# A nanobody against a carboxymuconolactone decarboxylase family protein

The target is a bacterial carboxymuconolactone decarboxylase family protein: MKAIEKRPINKIDQVDHAITKELTMEEKIDDVVRKTAKERMTESRVANLQDLMNFFDPELAADIGNFVLGKLYSRSVIPWKTRQLCAVAALSVLYRPEQLRGHITYALQAGVTKEEIGEAIVQMAIYGGFPAAIEALKVAKQVIEDYQNTGG

The starting nanobody, numbered sequentially along its chain: QVQLVESGGGVVQAGGSLRLSCAASGSGVVFIIMAWYRQAPGNVRRLVAAIGDAFGFYNYEDSVRGRFTISRDNAENTVSLQMNSLKPEDTAIYYCNVLFASRDGDDEGESWGQGTQVTVSS

Predicted structure:
């Protein structure tokens, strides 16, 4: 069955996008943590580039957010699941285990299968060598097992 | 098919606060970007704020920066907009918007809420 609806992002709306700075989360931390306690397994993540740059330069952090959401993630040239697999493949070659762990979790949430993740990583052994692929597969196995044990 | 249920609009005096909420539901989809747009009478619909997936990238219109906070509850697929220090020029119909992808295929789509009125009186 095909998806119900596909629509391009309105370019006029994107032209009117404003650059903003990081809003405070401390005032809401207690409520958010309690409300999502059952999702703690999905909160194992590292700070993204926008979070880190917001400490150094909030305007540049806002530009980063606009680029990622407004210019990159809003595009449909490749499917969302394919974007996740590209990230997993790249991080396995670069051997960035903290980032890899987070992106494998996100790929699983997007519907990427255990088999697809394994295939993407093992294919990268051609480019990054068997030791990098082995370490990436160990990370993936742990993340997948944790995901299955929490029901997703 | 994706359904959006918006709530939280209303009438407030300038300087006041409102919180908009939008719950998204749909079988077999993941929500890539959740956003709020607004439209004043006679004007085009414009982005107010957007927030991404679990990694939480975000974007705001300049005029709401520092006053509005977008947040997302991925377990409930709910996006909220906390609007503080409201001004009369914030008066508009606010629309929830989602970009979503099929978990079982390559299809992606966009859906809009019906809109909720926010009126800020002097």
């Amino acid at each position: 069955m095909k998806a119900i609806e596909k629509r391009p992002i309105n370019k006029i709306d994107q032209v009117d996008h404003a650059i903003t700075k990081e809003l405070t989360m401390e005032e809401k931390i207690d409520d958010v943590v309690r409300k999502t306690a059952k999702e703690r397994m999905t909160e194992s993540r590292v700070a993204n580039l926008q979070d880190l740059m917001n400490f150094f330069d909030p305007e540049l952090a806002a530009d980063i957010g606009n680029f990622v959401l407004g210019k990159l993630y809003s595009r449909s040239v490749i499917p969302w699941k394919t974007r996740q697999l590209c990230a997993v493949a790249a991080l396995s070659v670069l051997y960035r285990p903290e980032q890899l762990r987070g992106h494998i979790t996100y790929a699983l949430q997007a519907g990427v299968t255990k088999e697809e993740i394994g295939e993407a990583i093992v294919q990268m052994a051609i480019y990054g060598g068997f030791p990098a692929a082995i370490e990436a597969l160990k990370v993936a196995k742990q993340v997948i097992e944790d995901y299955q044990n929490t029901g997703g | 098919q994706v359904q959006l249920v918006e709530s939280g609009g209303g009438v407030v005096q300038a300087g006041g606060s409102l919180r908009l909420s939008c719950a998204a539901s749909g079988s077999g989809v993941v929500f890539i970007i959740m956003a709020w747009y607004r439209q004043a009478p006679g004007n085009v619909r414009r982005l107010v704020a957007a927030i991404g997936d679990a990694f939480g990238f975000y974007n705001y219109e300049d005029s709401v920066r520092g006053r509005f906070t977008i947040s997302r509850d991925n377990a409930e697929n709910t996006v909220s907009l906390q609007m503080n220090s409201l001004k009369p020029e914030d008066t508009a119909i606010y629309y929830c918007n989602v970009l979503f992808a099929s978990r079982d295929g390559d299809d992606e789509g966009e859906s809009w809420g019906q809109g909720t009125q926010v009126t800020v009186s002097s």

All structures and outcomes here are computed, and none has been confirmed by experiment.

## CDR2 and the target's Leu69 and Tyr106

The first round swaps the binder's glycine 52 to phenylalanine and glycine 109 to glutamine. Gly52, in CDR2, grazes the target's Leu69, while Gly109, in CDR3, brushes its Glu5 and Lys6. Does binding become more favorable or less?

Less, the prediction says. Phe52 reaches the target's Leu69, Tyr73 and Trp80, but the binder shifts and its Phe57 loses the target's Asn48. Gln109 finds no lasting partner. Either swap could be responsible.

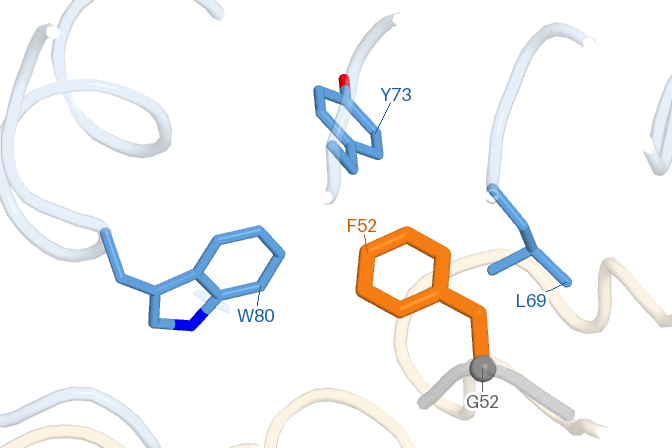
Glycine 52 to phenylalanine beside Leu69, Tyr73 and Trp80, with the old side chain gray, the new one orange and target residues blue. These views use one predicted model apiece and draw its polar contacts as dashes; the text counts only contacts that most of the models share.

Next come aspartate 53 to valine and phenylalanine 57 to valine. Asp53 hydrogen-bonds to the target's Tyr106, and Phe57 lies against its Asn48, Gln50, Ile64, Val68 and Leu69. Would the binder hold on more firmly?

No, its predicted grip is far weaker, with no reliable placement on the target. Valine can neither make aspartate's hydrogen bond nor cover as much surface as a ring, and both losses may matter.

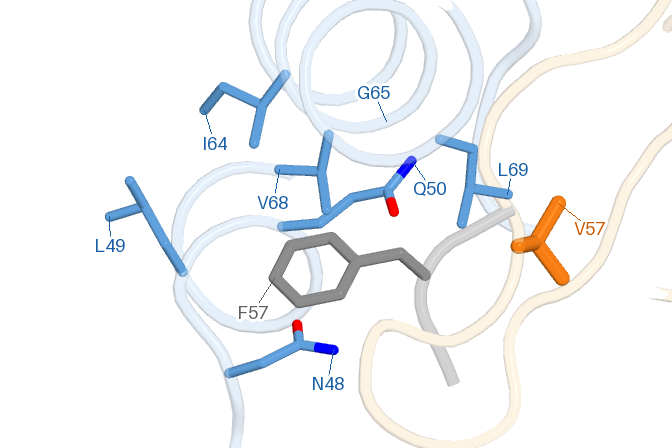
Phenylalanine 57 to valine, overlaid on the earlier pose near the target's Gln50, Ile64, Val68 and Leu69.

Now take glycine 52 to arginine, next to the target's Leu69, with phenylalanine 55 to valine. Phe55 rests on the target's His103 and Tyr106, and its backbone bonds to Asn48. Is this a poorer binder?

Yes, far poorer in the prediction, and its position is uncertain. Arginine may crowd the space at 52, or valine may be too short at 55.

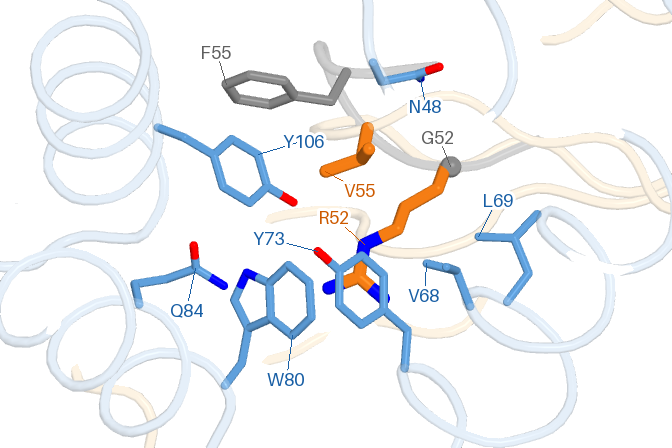
Both swaps, at 52 and 55, overlaid on the earlier pose among the target's Leu69, Tyr73, Trp80 and Tyr106.

Does binding survive phenylalanine 57 to tryptophan and asparagine 59 to valine? Phe57 covers the target's Ile64, Val68 and Leu69, and Asn59 hydrogen-bonds to its Asn66.

Yes, and it is predicted to improve, so this becomes the working design. In a shifted pose, Trp57 keeps the old partners, while Val59 gives up the hydrogen bond and leans on the target's Asn66 and Leu69. The larger ring plausibly fills this greasy patch better, though the swaps are not separated.

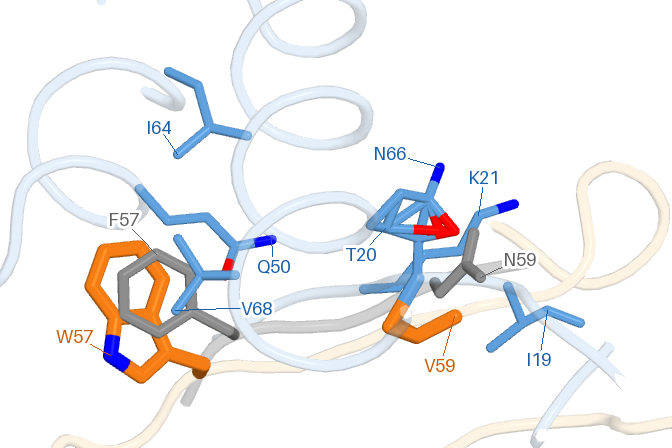
Phenylalanine 57 to tryptophan and asparagine 59 to valine, with the target's Gln50, Ile64, Asn66 and Val68.

This round combines phenylalanine 55 to arginine, tyrosine 58 to alanine and glutamate 110 to glutamine. Phe55 meets the target's Asn48 and His103, Tyr58 packs and backbone-bonds to its Gln50, and Glu110 in CDR3 has no regular partner. Is the association less stable?

Yes, much less by prediction, and no convincing complex emerges. Removing two interface rings at once is a plausible cause.

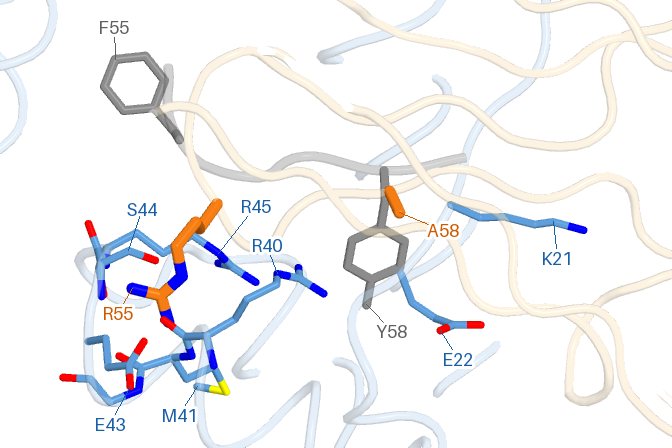
Phenylalanine 55 to arginine and tyrosine 58 to alanine, overlaid on the earlier pose with the target's Arg40 to Arg45.

True or false: swapping only phenylalanine 55 to glutamine, beside the target's Asn48 and His103, favors binding.

True, as predicted, and Gln55 joins the working design. The binder resettles, keeping the backbone bond to Asn48, while the new side chain hydrogen-bonds to the target's Tyr73 and Gln84 and rests on Tyr106. The site seems to suit a neutral amide that can reach those polar groups, which neither valine nor arginine supplies.

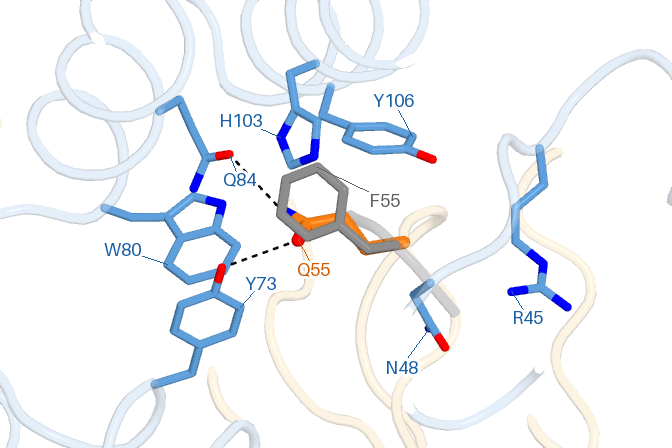
Phenylalanine 55 to glutamine among the target's Asn48, Tyr73, Gln84 and Tyr106.

## The faces around the target's Trp80 and Leu69

Isoleucine 33, in CDR1, touches the target's Leu69 and Ser74, and alanine 101, in CDR3, sits on its Trp80. How do isoleucine 33 to phenylalanine and alanine 101 to aspartate affect binding?

It becomes far less favorable in the prediction. Phe33 adds the target's Tyr73 and Trp80, but Asp101 hardly reaches Trp80. As the binder moves, its Arg103 loses the target's Gly111, and its Glu108 loses a bond to Trp80's backbone. Either added bulk or a charge beside that ring could be displacing CDR3.

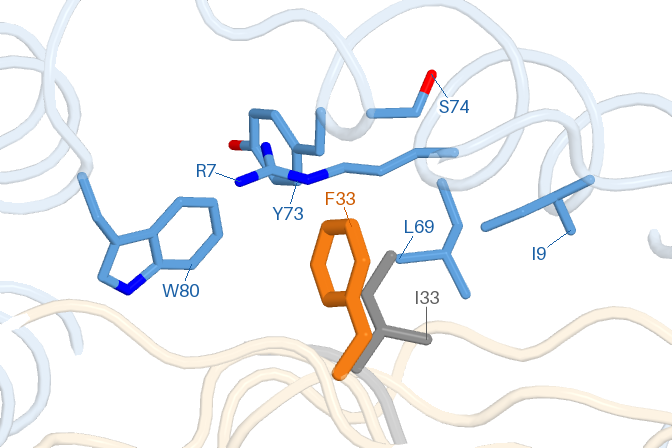
Isoleucine 33 to phenylalanine near the target's Leu69, Tyr73, Ser74 and Trp80.

Tryptophan 57 now spans the target's patch from Asn48 to Tyr73, and valine 59 touches its Ile12 and Leu69. Would tryptophan 57 to phenylalanine and valine 59 to asparagine give a firmer hold?

No, the modelled hold is much weaker, with no dependable pose. These are the starting residues, so Gln55's benefit may depend on one or both of the residues they replace.

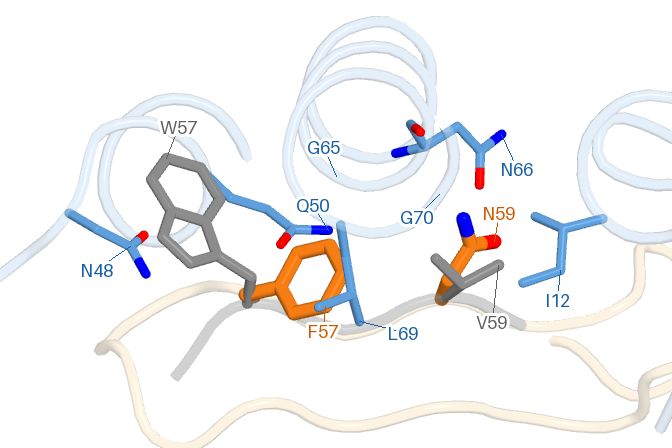
Tryptophan 57 to phenylalanine and valine 59 to asparagine, overlaid on the earlier pose by the target's Gln50, Asn66 and Leu69.

## The flank of CDR3

Neither aspartate 107 nor glutamate 110 touches the target consistently. Do aspartate 107 to isoleucine and glutamate 110 to leucine make a poorer binder?

Yes, a far poorer one is predicted. The new side chains only skim the target's Ile4 and Ile9, the pose moves, and the binder's Asp106 leaves the target's Pro79. Perhaps the acids help shape the loop.

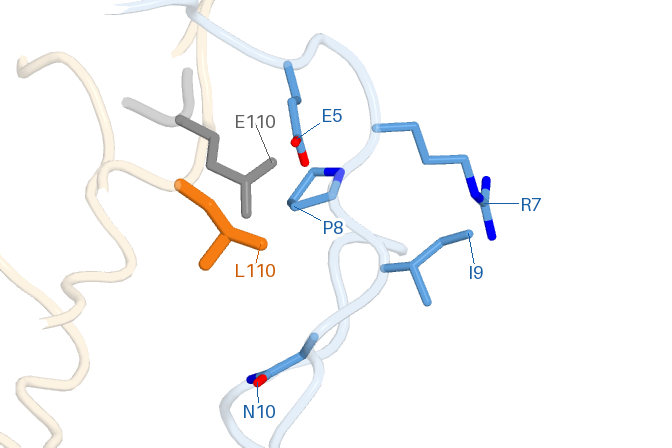
Glutamate 110 to leucine near the target's Glu5, Arg7, Pro8 and Ile9.

Glycine 109 also lacks a regular partner by now. Does binding come through glycine 109 to glutamate intact?

No, it is predicted to weaken. Glu109 gains nothing, and the binder's Arg103 slips off the target's Gly111 as the pose changes. Together with the earlier glutamine, this suggests the loop needs glycine's flexibility.

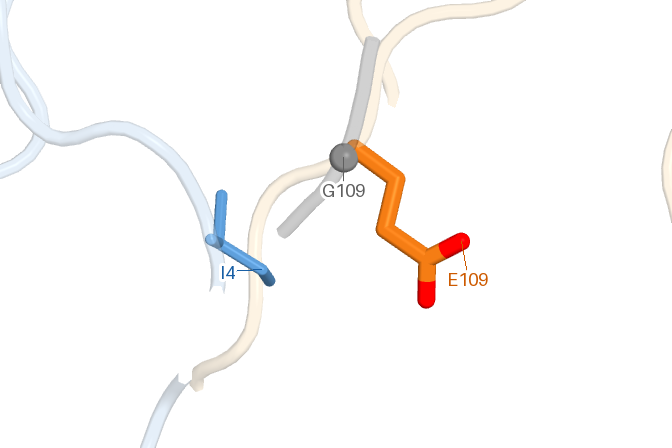
Glycine 109 to glutamate, with the target's Ile4.

## Contacts at the target's Gln50, Asn66 and Lys81

Alanine 54 rests on the target's Tyr106, and tyrosine 58 on its Gln50. Do alanine 54 to valine and tyrosine 58 to threonine destabilize the association?

Yes, predicted stability falls. In the altered pose Val54 adds the target's Gln109, while Thr58 keeps the backbone bond to Gln50 but no longer packs against it. The missing ring may cost more than valine adds.

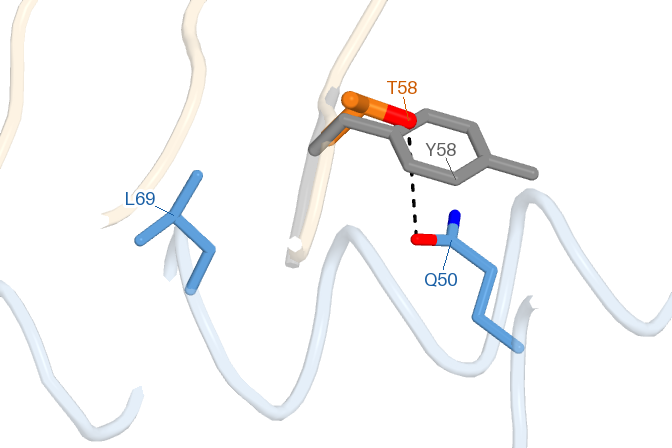
Tyrosine 58 to threonine by the target's Gln50 and Leu69, with the old binder overlaid on the new pose.

In CDR3, phenylalanine 100 has no lasting target contact and glycine 105 grazes the target's Lys81. True or false: phenylalanine 100 to tryptophan with glycine 105 to serine favors binding.

True in the prediction, and both are carried forward. Neither gains a contact, but the binder shifts so that its Ile51 and Tyr58 meet the target's Arg40. The local contacts do not explain the gain.

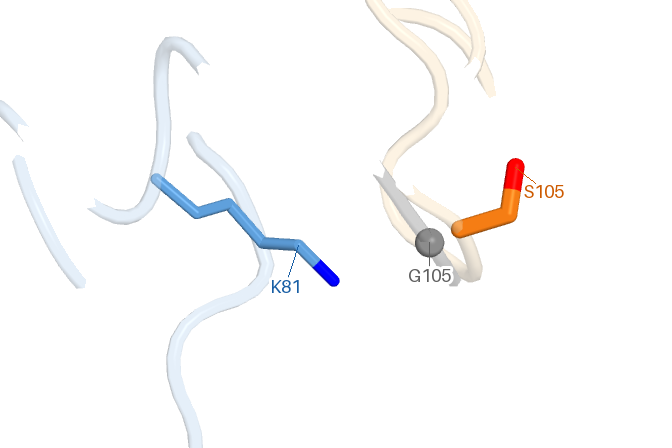
Glycine 105 to serine beside the target's Lys81, with the old binder overlaid on the new pose.

What happens to binding with tyrosine 58 to threonine, valine 59 to asparagine and arginine 103 to proline? Tyr58 touches the target's Arg40 and Gln50, and Val59 its Leu69. Arg103 bonds to the target's Lys81 and Gln109 and lies on Ala110 and Gly111.

Predicted binding drops sharply, leaving no trustworthy pose. Proline lacks both a backbone NH and arginine's long, hydrogen-bonding side chain, making it a likely contributor alongside the lost ring at 58.

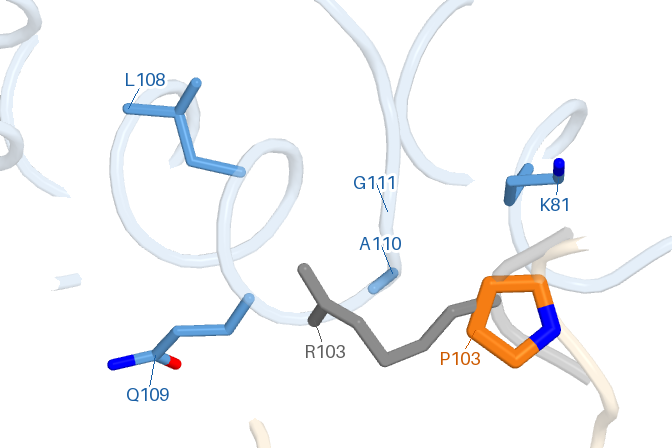
Arginine 103 to proline, overlaid on the earlier pose near the target's Lys81, Gln109, Ala110 and Gly111.

Would isoleucine 32 to tyrosine, valine 59 to asparagine and leucine 99 to lysine tighten the hold? The old residues touch the target's Trp80, Leu69 and Ser74, respectively.

Yes, the predicted hold is firmer, and all three enter the working design. Tyr32 and Lys99 keep their partners, and Asn59 bonds to the target's Asn66 again. The shifted binder lets go of Arg40, and its Ala101 leaves Trp80, but its Gly56 and Ser105 gain backbone bonds to the target's Asn48 and Lys81. No swap can take sole credit, though asparagine's fit here hints that the earlier reversal suffered from losing Trp57.

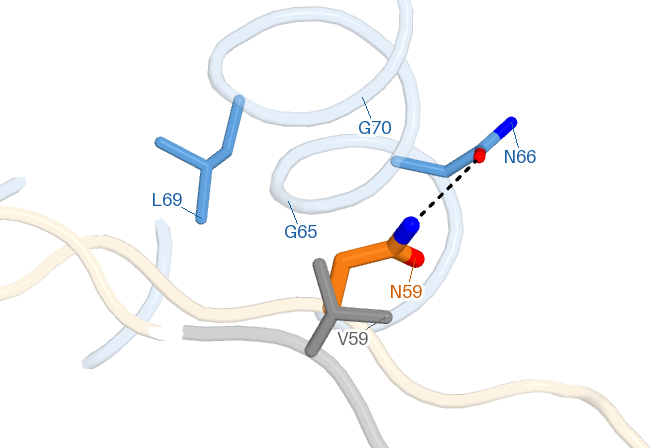
Valine 59 to asparagine beside the target's Gly65, Asn66, Leu69 and Gly70.

## The CDR2 turn

Glycine 52 brushes the target's Asn10 and Leu69, and glycine 56 backbone-bonds to its Asn48. Is a binder with glycine 52 to tyrosine and glycine 56 to aspartate a poorer one?

Yes, much poorer by prediction. Tyr52 reaches the target's Leu69, Tyr73, Trp80 and Tyr106, and Asp56 bonds to Tyr106. But the binder moves, and its Gln55 loses the bonds to Asn48 and Gln84. The turn probably has little room for these side chains.

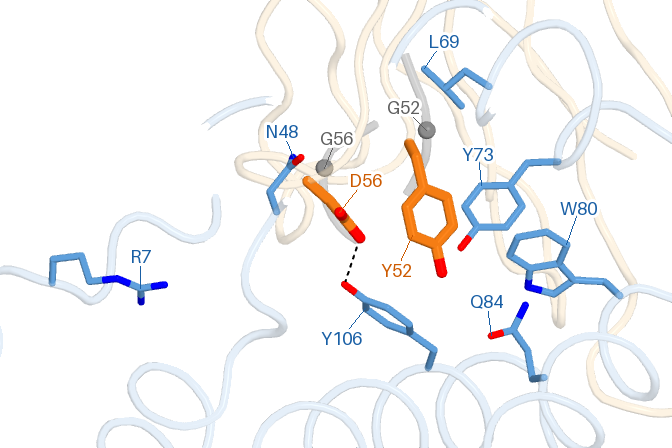
Glycine 52 to tyrosine and glycine 56 to aspartate among the target's Asn48, Tyr73, Gln84 and Tyr106.

Does binding survive aspartate 53 to tyrosine and alanine 54 to tryptophan? Asp53 now backbone-bonds to the target's Asn10, and Ala54 sits on its Tyr106.

No, it is predicted to weaken greatly. Trp54 stays on Tyr106, while Tyr53 only grazes the target's Gln109. The binder's Val30, Gln55 and Gly56 lose their links to Ala110, Gln84 and Asn48, respectively, suggesting that bulk pushes the turn out of place.

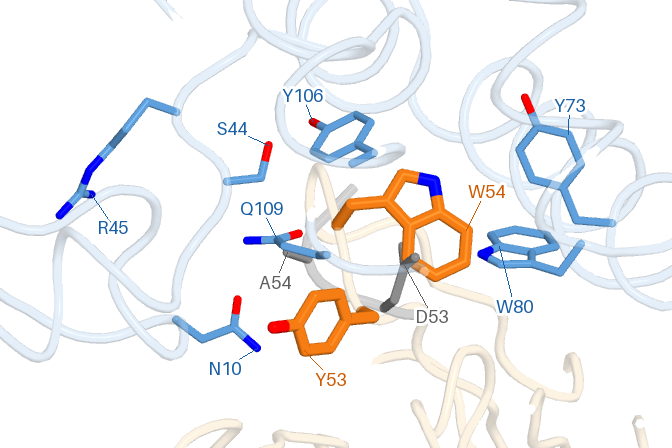
Aspartate 53 to tyrosine and alanine 54 to tryptophan near the target's Asn10, Tyr106 and Gln109.

## What this target wants

The best design carries Tyr32, Gln55, Trp57, Lys99, Trp100 and Ser105. Its interface is confidently modelled, and it is predicted to bind far better than the start: QVQLVESGGGVVQAGGSLRLSCAASGSGVVFYIMAWYRQAPGNVRRLVAAIGDAQGWYNYEDSVRGRFTISRDNAENTVSLQMNSLKPEDTAIYYCNVKWASRDSDDEGESWGQGTQVTVSS

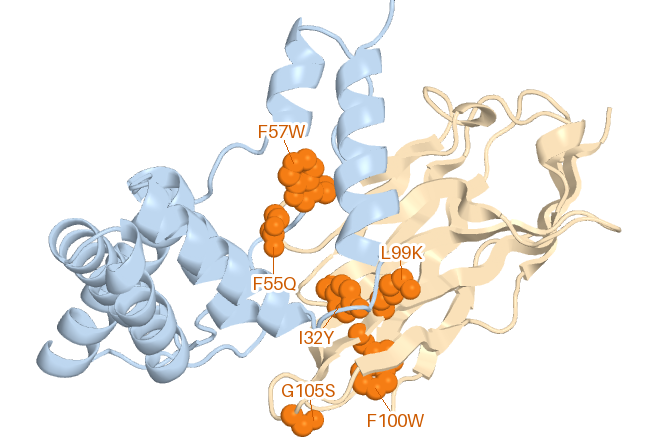
The final complex, with the target pale blue, the binder pale orange and side chains that differ from the start as orange spheres.

The predictions favor a large aromatic at binder position 57, over the target's Ile64, Val68 and Leu69, and glutamine at 55, reaching its Gln84. Designs also fare better keeping Tyr58 against the target's Gln50, and Arg103 bonded to its Lys81 and Gln109. Position 59 accepts valine or asparagine, depending on context. The binder's framework also meets the target's N-terminal loop, including a salt bridge from its Arg65 to the target's Glu5, though no swap tests this.

The predictions disfavor replacing glycine at 109. On evidence from combined swaps, they also disfavor bulk at 33, 52 to 54 and 56, aspartate at 101, and greasy replacements for the acids at 107 and 110. Extra contacts often fail to pay off when existing hydrogen bonds are lost.